Side-chain preferences of a minibinder against a cyclic nucleotide-binding protein

The target is a cyclic nucleotide-binding protein from Bacteroidota, or possibly one domain of it.

Target sequence: MKILNPFKKTYDHKQVVLFKFLKEIKLFEQLSFEQLSHFVPFMHMRVYKKDEVVFFRDDPSHALYLTQRGEISLTIDIQDRFESLGILTENKSFGDNALIPDARRIYNAVVASEKAQIYVIPQINIFEIFDHYPKIKAKVLESYTQQQNDYVARLFSTYKTNFGFFDLGHVYGKM

Starting binder, 63 residues: SELIRFRRAYLERLLRARRNGQPIFSDGGDDDPSPSPDVDRRLINEYIARAEAKLRELLARQQ

Predicted complex (target, then binder):
Amino acid sequence: MKILNPFKKTYDHKQVVLFKFLKEIKLFEQLSFEQLSHFVPFMHMRVYKKDEVVFFRDDPSHALYLTQRGEISLTIDIQDRFESLGILTENKSFGDNALIPDARRIYNAVVASEKAQIYVIPQINIFEIFDHYPKIKAKVLESYTQQQNDYVARLFSTYKTNFGFFDLGHVYGKM
Amino acid sequence: SELIRFRRAYLERLLRARRNGQPIFSDGGDDDPSPSPDVDRRLINEYIARAEAKLRELLARQQ
């Protein structure tokens, strides 16, 4: 302990390690350590083995996942084949639409490394934090919205390059 | 098929978690108790039922 201030909140080393991990995650980059501290009690560690499924596409989205260690393959099932959308490594979140109510998983998440250490934050606790701390909600959802805008921009770019995969007029008009 | 293998393994993990009283969102260590055991129990049952239905659907397509 290097600071002796009786009016300032102090955190133990385990908490600070978690705060530094969370600050590396895009969703949480705008939050102070004090704001991050509200999530820590609900960060549950799960250990996965290679080829274990974290969730399947179209399942209810009830938790946010944060990769501490390992690699997570994001896939979509097309005609009973898994097609890769990409691989996430440490300090990345996935299943991010758990930040909004009634969402369903838009991809499969499968462990690609021999082991993965993943923090799980239940949606119910995220919503409790959001209800109690509107500033935390605003910052997290701003980061989420920026990421979704970037996703949509990449999809439109891919459509211009790869016409056969999307009917954007059909999809966009039905929204 | 590989999709059926993944679906079976996932269902088996859920069934084992329910049998062992493991929380749905953690590995259930002494330092990681569920904050809402009733919610956990409802969600694990819901996830198992969904996993069973999805597996049944896939197996029927192989017929």
């Amino acid at each position: 302990m290097k600071i002796l201030n009786p009016f300032k909140k102090t955190y133990d080393h385990k908490q600070v390690v978690l705060f530094k991990f969370l600050k590396e995650i895009k969703l949480f980059e705008q939050l102070s350590f004090e704001q991050l501290s509200h999530f820590v009690p609900f960060m549950h560690m799960r250990v996965y083995k290679k080829d274990e499924v974290v969730f399947f596409r179209d399942d209810p989205s009830h938790a946010l996942y944060l990769t501490q260690r390992g690699e997570i393959s994001l896939t979509i099932d097309i005609q009973d084949r898994f097609e890769s959308l990409g691989i996430l490594t440490e300090n990345k979140s996935f299943g991010d639409n758990a930040l909004i109510p009634d969402a369903r998983r838009i991809y499969n998440a499968v462990v690609a490394s021999e082991k993965a250490q993943i923090y799980v934050i239940p949606q119910i606790n995220i919503f409790e934090i959001f209800d109690h701390y509107p500033k935390i909600k605003a910052k997290v959802l701003e980061s989420y919205t920026q990421q979704q805008n970037d996703y949509v921009a990449r999809l439109f770019s891919t459509y211009k390059t790869n016409f056969g995969f999307f009917d954007l007029g059909h999809v966009y008009g039905k929204m | 098929s590989e999709l059926i293998r993944f679906r079976r393994a996932y269902l088996e993990r859920l069934l084992r978690a329910r049998r062992n009283g493991q929380p749905i969102f953690s590995d259930g260590g002494d330092d990681d108790p569920s904050p809402s055991p009733d919610v956990d129990r409802r969600l694990i049952n819901e996830y198992i039922a969904r996993a069973e239905a999805k597996l049944r659907e896939l197996l029927a397509r192989q017929q």

The site consists mostly of strands and loops. The binder's first helix lies against target V53, F56 and F82. Its long connecting loop passes target H44 and R46 and a patch around A63, V120 and P122, while its second helix meets target H62, D58 and D59. All structures and binding effects here are computed, not measured, and may be mistaken.

1. P35L, Y47W and R61E together bring a predicted gain over the start and become the current lead. On the binder's second helix, W47 keeps the tyrosine's hydrogen bond and packing with target H62, perhaps with a better fit from its broader ring. Binder L35 only brushes target P122 and I124, and E61 gives up a salt bridge to target D80. No single edit can be credited.

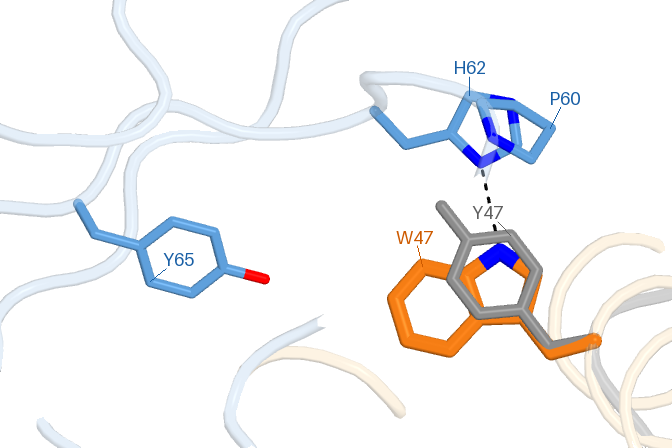
Y47W beside target P60, H62 and Y65, with the old side chain gray, the new one orange and target residues blue. Dashes in these pictures mark polar contacts in a single prediction; a bond that most other predictions lack is treated as absent in the text.

2. F6Y with K54E gives a predicted loss. Binder Y6 keeps the first helix's contacts with target D51, V53, F56 and F82 and adds V110, but binder E2 leaves target F82. K54E puts an acid where lysine grazed target D58, so unfavorable charge may contribute.

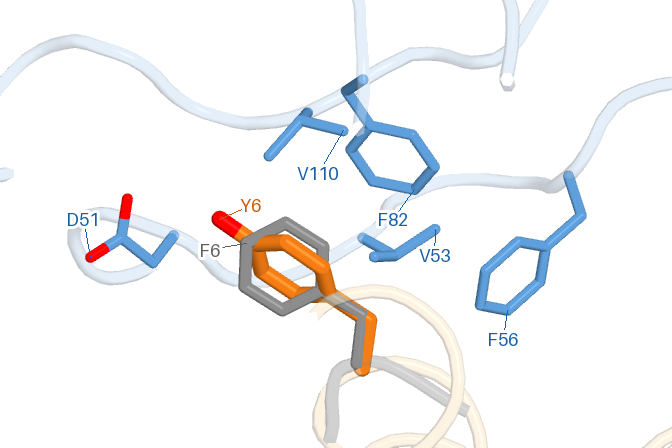
F6Y among target D51, V53, F56, F82 and V110.

3. A large predicted loss follows R13E and F25M. The design cannot be placed reliably, so only the old contacts offer clues. Binder R13 pairs with target E52, which a glutamate would be expected to repel, and binder F25 rests against target H62, A63, V120 and P122.

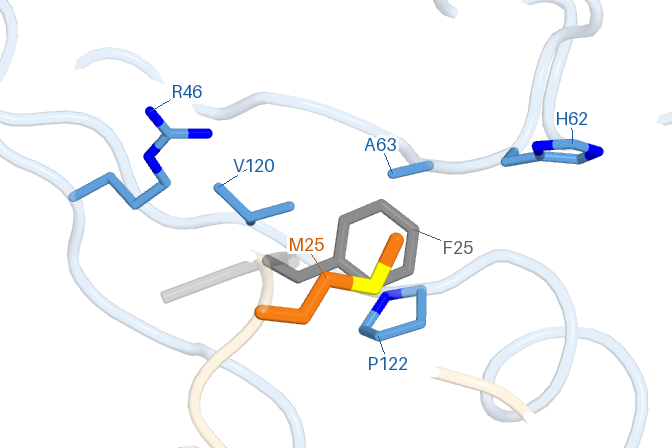
F25M, overlaid on the earlier pose, with target R46, H62, A63, V120 and P122.

4. L35F and E46Q produce a predicted loss. Binder F35 fails to keep leucine's light contact with target P122 and I124, and its loop neighbor S34 leaves target H44. On the second helix, binder Q46 still grazes target H62 but no longer P60. These small changes explain little.

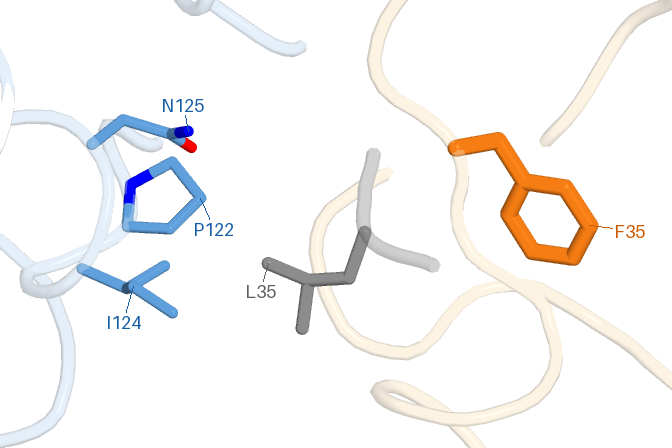
L35F near target P122, I124 and N125.

5. For R7F with F25W, the result is a large predicted loss, with no dependable pose. In the current lead, binder R7 lies against target F56 and binder F25 covers the patch around target V120. Tryptophan may be too bulky there, although removing the arginine could also be responsible.

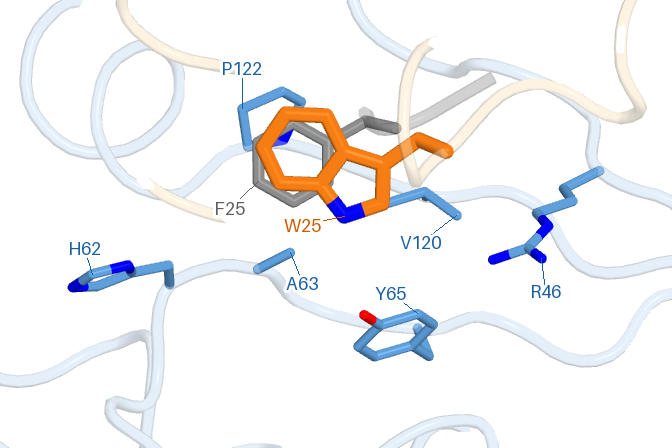
F25W with target R46, H62, A63, Y65, V120 and P122.

6. Pairing F25M with L35K leads to a large predicted loss. Binder M25 still reaches target A63, V120 and P122 but misses H62, while binder K35 finds no lasting partner. Both designs with F25M fare badly, suggesting that a flexible chain substitutes poorly for the flat ring, though neither isolates it.

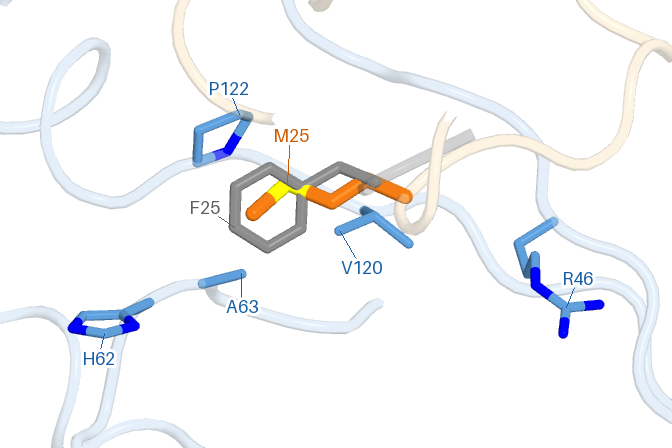
F25M beside target R46, H62, A63, V120 and P122.

7. E2F and L35Y yield a predicted loss. Binder F2 extends its position's packing from target F82 to D80 and R81, and the start of the helix gains hydrogen bonds to target D80. Binder Y35, like phenylalanine before it, makes no stable contact, a cost that may outweigh those additions.

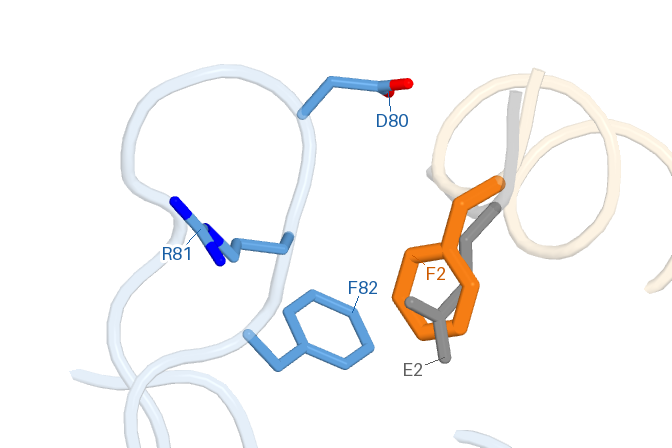
E2F with target D80, R81 and F82.

8. The design with F6Y and S34Y shows a predicted loss. Binder Y6 again adds target V110, while binder E2 again leaves target F82. In the loop, binder Y34 lies against target F42, whereas serine met target H44. Either shift could account for the result.

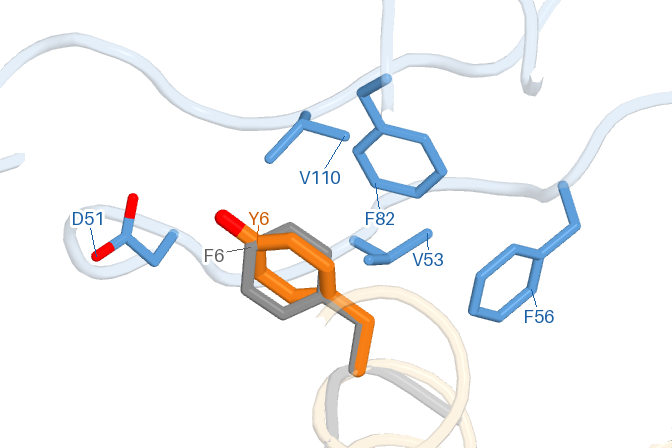
F6Y surrounded by target D51, V53, F56, F82 and V110.

9. D32N and P33E give a predicted gain, and both enter the current lead. The old loop residues only skimmed target H44. Now binder N32 touches target P41 and hydrogen-bonds to the backbone of M43, while binder E33 packs against target P41 and F42 and bonds through its backbone to P41 and H44. Replacing proline frees a backbone NH and relaxes the chain, which may allow this pairing.

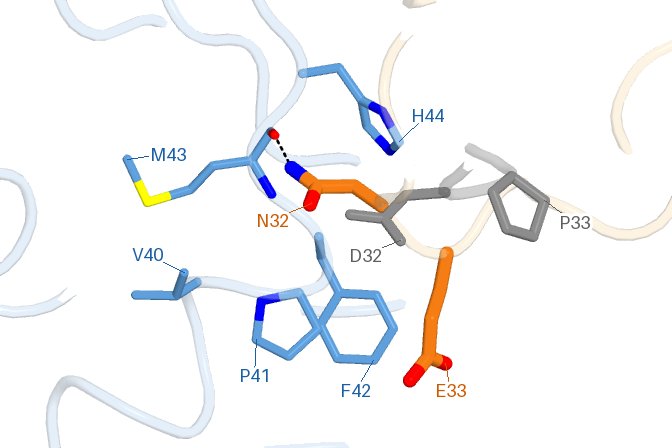
P33E and D32N along target V40 to H44, with the old binder overlaid on the new pose.

10. Combining R13Y, L35I and L43F causes a large predicted loss. Binder Y13 engages target R46 but forfeits arginine's salt bridge to target E52 and hydrogen bond to the V53 backbone, plausibly a poor exchange. Binder position 43 also switches from target H62 to I124, and binder R50 loses its salt bridge to target D58. Binder I35 keeps contact with target P122.

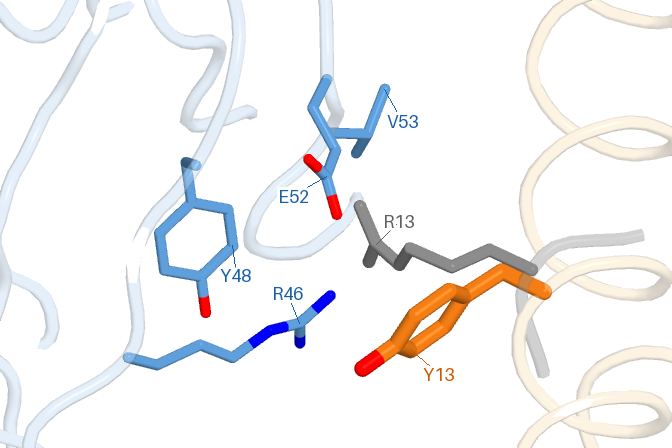
R13Y with target R46, Y48, E52 and V53.

11. With D27F and N32I comes a large predicted loss. Binder F27 still lies against target R46 but cannot reproduce aspartate's salt bridge to it or its hydrogen bond to the target V47 backbone. Binder I32 loses the bond to target M43, and other loop contacts go too. These polar side chains may hold the loop in place.

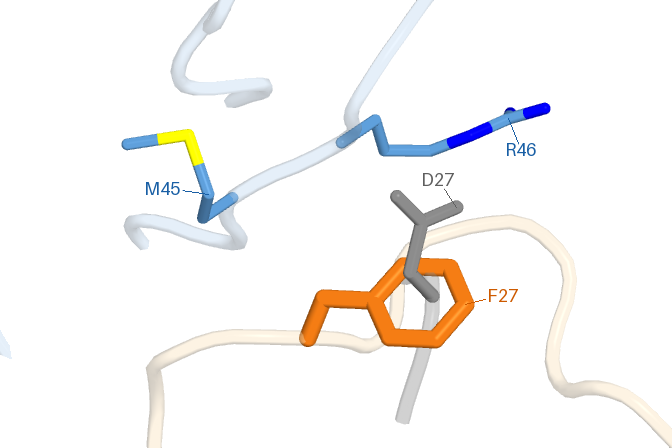
D27F near target M45 and R46, with the old binder overlaid on the new pose.

12. Q22N with E33M leaves predicted binding about the same, and the current lead stands. Binder position 22 has no regular partner either way. Binder M33 and N32 lose the contacts around target P41, while binder R13 and S34 find new ones. These may compensate, or the pairing with target P41 may be dispensable.

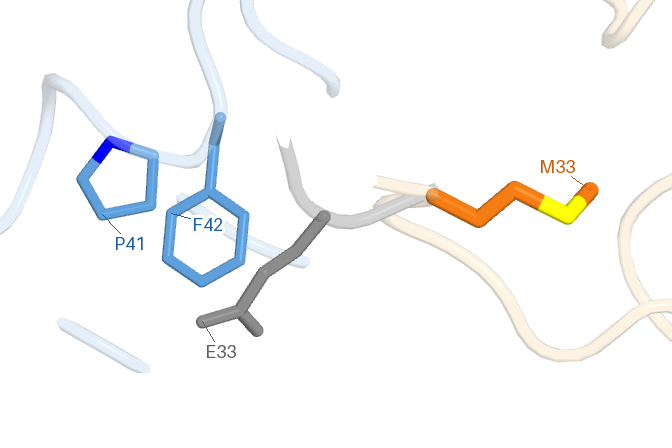
E33M beside target P41 and F42.

13. L3N and R7Y result in a large predicted loss, and the binder's placement becomes uncertain. In the current lead, binder L3 rests on target F82 and binder R7 on target F56. A short, polar asparagine probably covers an aromatic surface poorly, and both designs with a ring at binder position 7 have lacked a reliable pose.

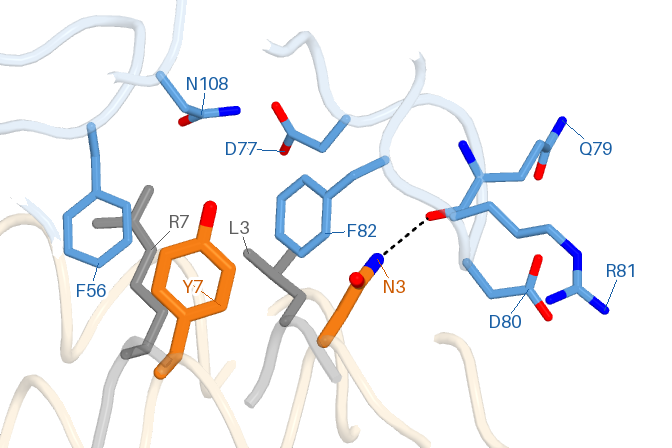
L3N and R7Y near target F56, D80, R81 and F82.

14. F6Y and E33I make little predicted difference and are not kept. Binder Y6 adds target V110 once more, and binder I33 retains only a glancing contact with target H44. A second replacement of glutamate is thus tolerated, suggesting that its charge is not essential.

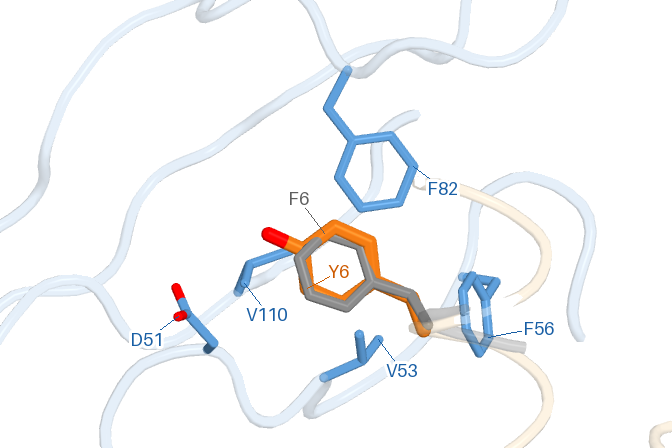
F6Y against target D51, V53, F56, F82 and V110.

15. Y10L, R13M and F25A amount to a large predicted loss, without a trustworthy pose. The edits remove a ring that covers target V53 and F56, the charge that pairs with target E52, and the ring beside target V120 and P122. Their separate costs cannot be resolved.

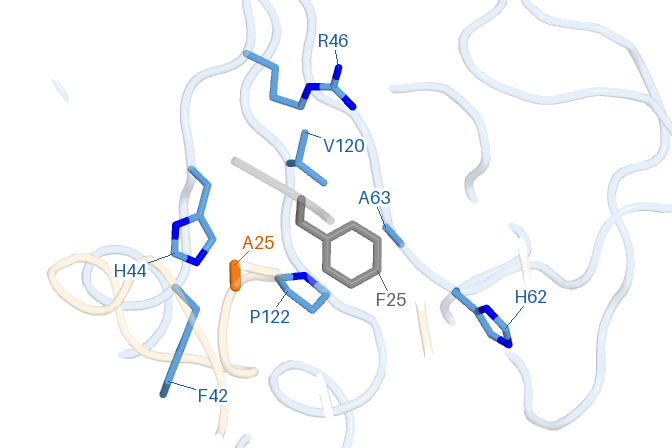
F25A, overlaid on the earlier pose, near target H62, A63, V120 and P122.

16. After F6Y and Q22I, predicted binding is essentially unchanged, so the current lead stays. Binder Y6 touches the same target residues as phenylalanine, and binder I22, like glutamine, makes no persistent contact. Tyrosine appears tolerable, so the earlier losses with F6Y may reflect its companion edits or the earlier lead.

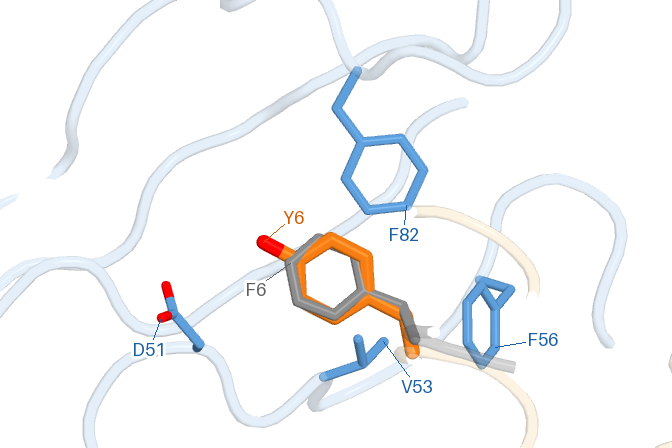
F6Y with target D51, V53, F56 and F82.

17. L35N and W47E incur a large predicted loss. Binder E47 abandons tryptophan's packing and hydrogen bond with target H62 and sits near target D59, where repulsion is likely. Binder R50 also loses its bonds to target D58. Binder N35 trades packing against target P122 for a hydrogen bond to N125.

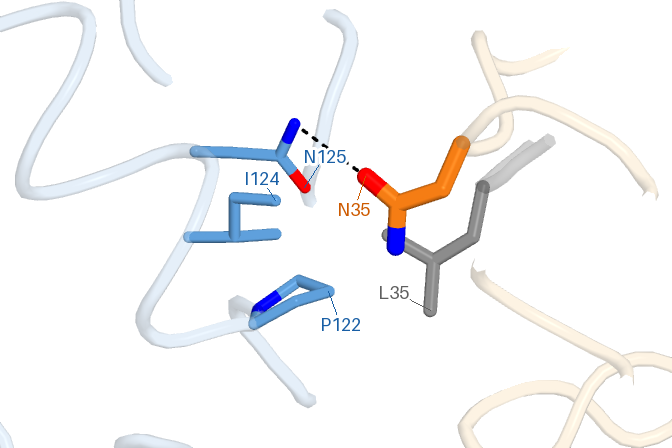
L35N beside target P122, I124 and N125.

18. A17Q and G28P deliver a predicted gain and are carried forward. On the first helix, binder Q17 hydrogen-bonds to target R46, where alanine had no lasting contact. Binder P28, like glycine, has no steady partner, but may stiffen the loop, whose S26 and D30 now hydrogen-bond to target H44. Either edit, or both, could be responsible.

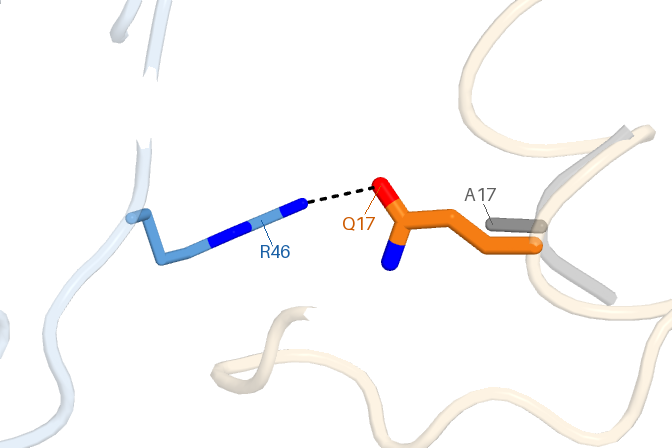
A17Q with target R46.

Design 18 is the best overall, a large predicted gain over the start with a confidently modelled interface. It carries A17Q, G28P, D32N, P33E, P35L, Y47W and R61E.

Final sequence: SELIRFRRAYLERLLRQRRNGQPIFSDPGDDNESLSPDVDRRLINEWIARAEAKLRELLAEQQ

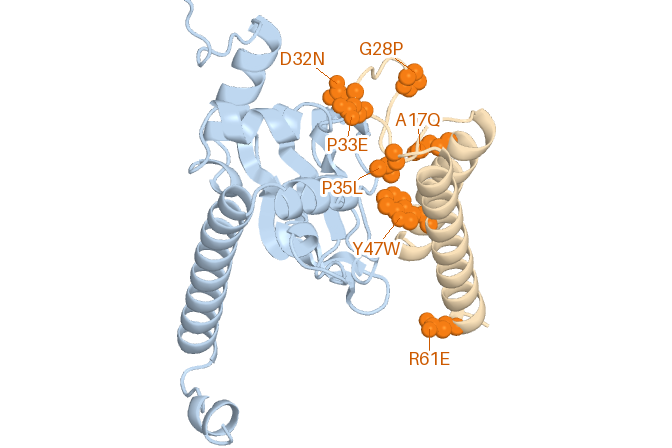
The final complex, with the target pale blue, the binder pale orange and side chains that differ from the start as orange spheres.

The predictions favor a binder that covers three patches. Binder L3, F6, R7 and Y10 supply rings and long side chains for the surface formed by target V53, F56 and F82. Binder F25 suits the patch at target A63, V120 and P122, with L35 at its edge, and binder L43 and W47 meet target H62. Around these, the favored charges are complementary: binder R13 for target E52, binder D27 for target R46, and binder R50 for target D58 and D59. Amides at binder positions 17 and 32 add hydrogen bonds, while positions 22 and 33 tolerate variation.

Because the edits come in groups, what to avoid is inferred. The predictions disfavor replacing binder F25 or R13, placing rings at positions 7 or 35, making position 3 polar or positions 27 and 32 nonpolar, and bringing acids close to target D58 and D59.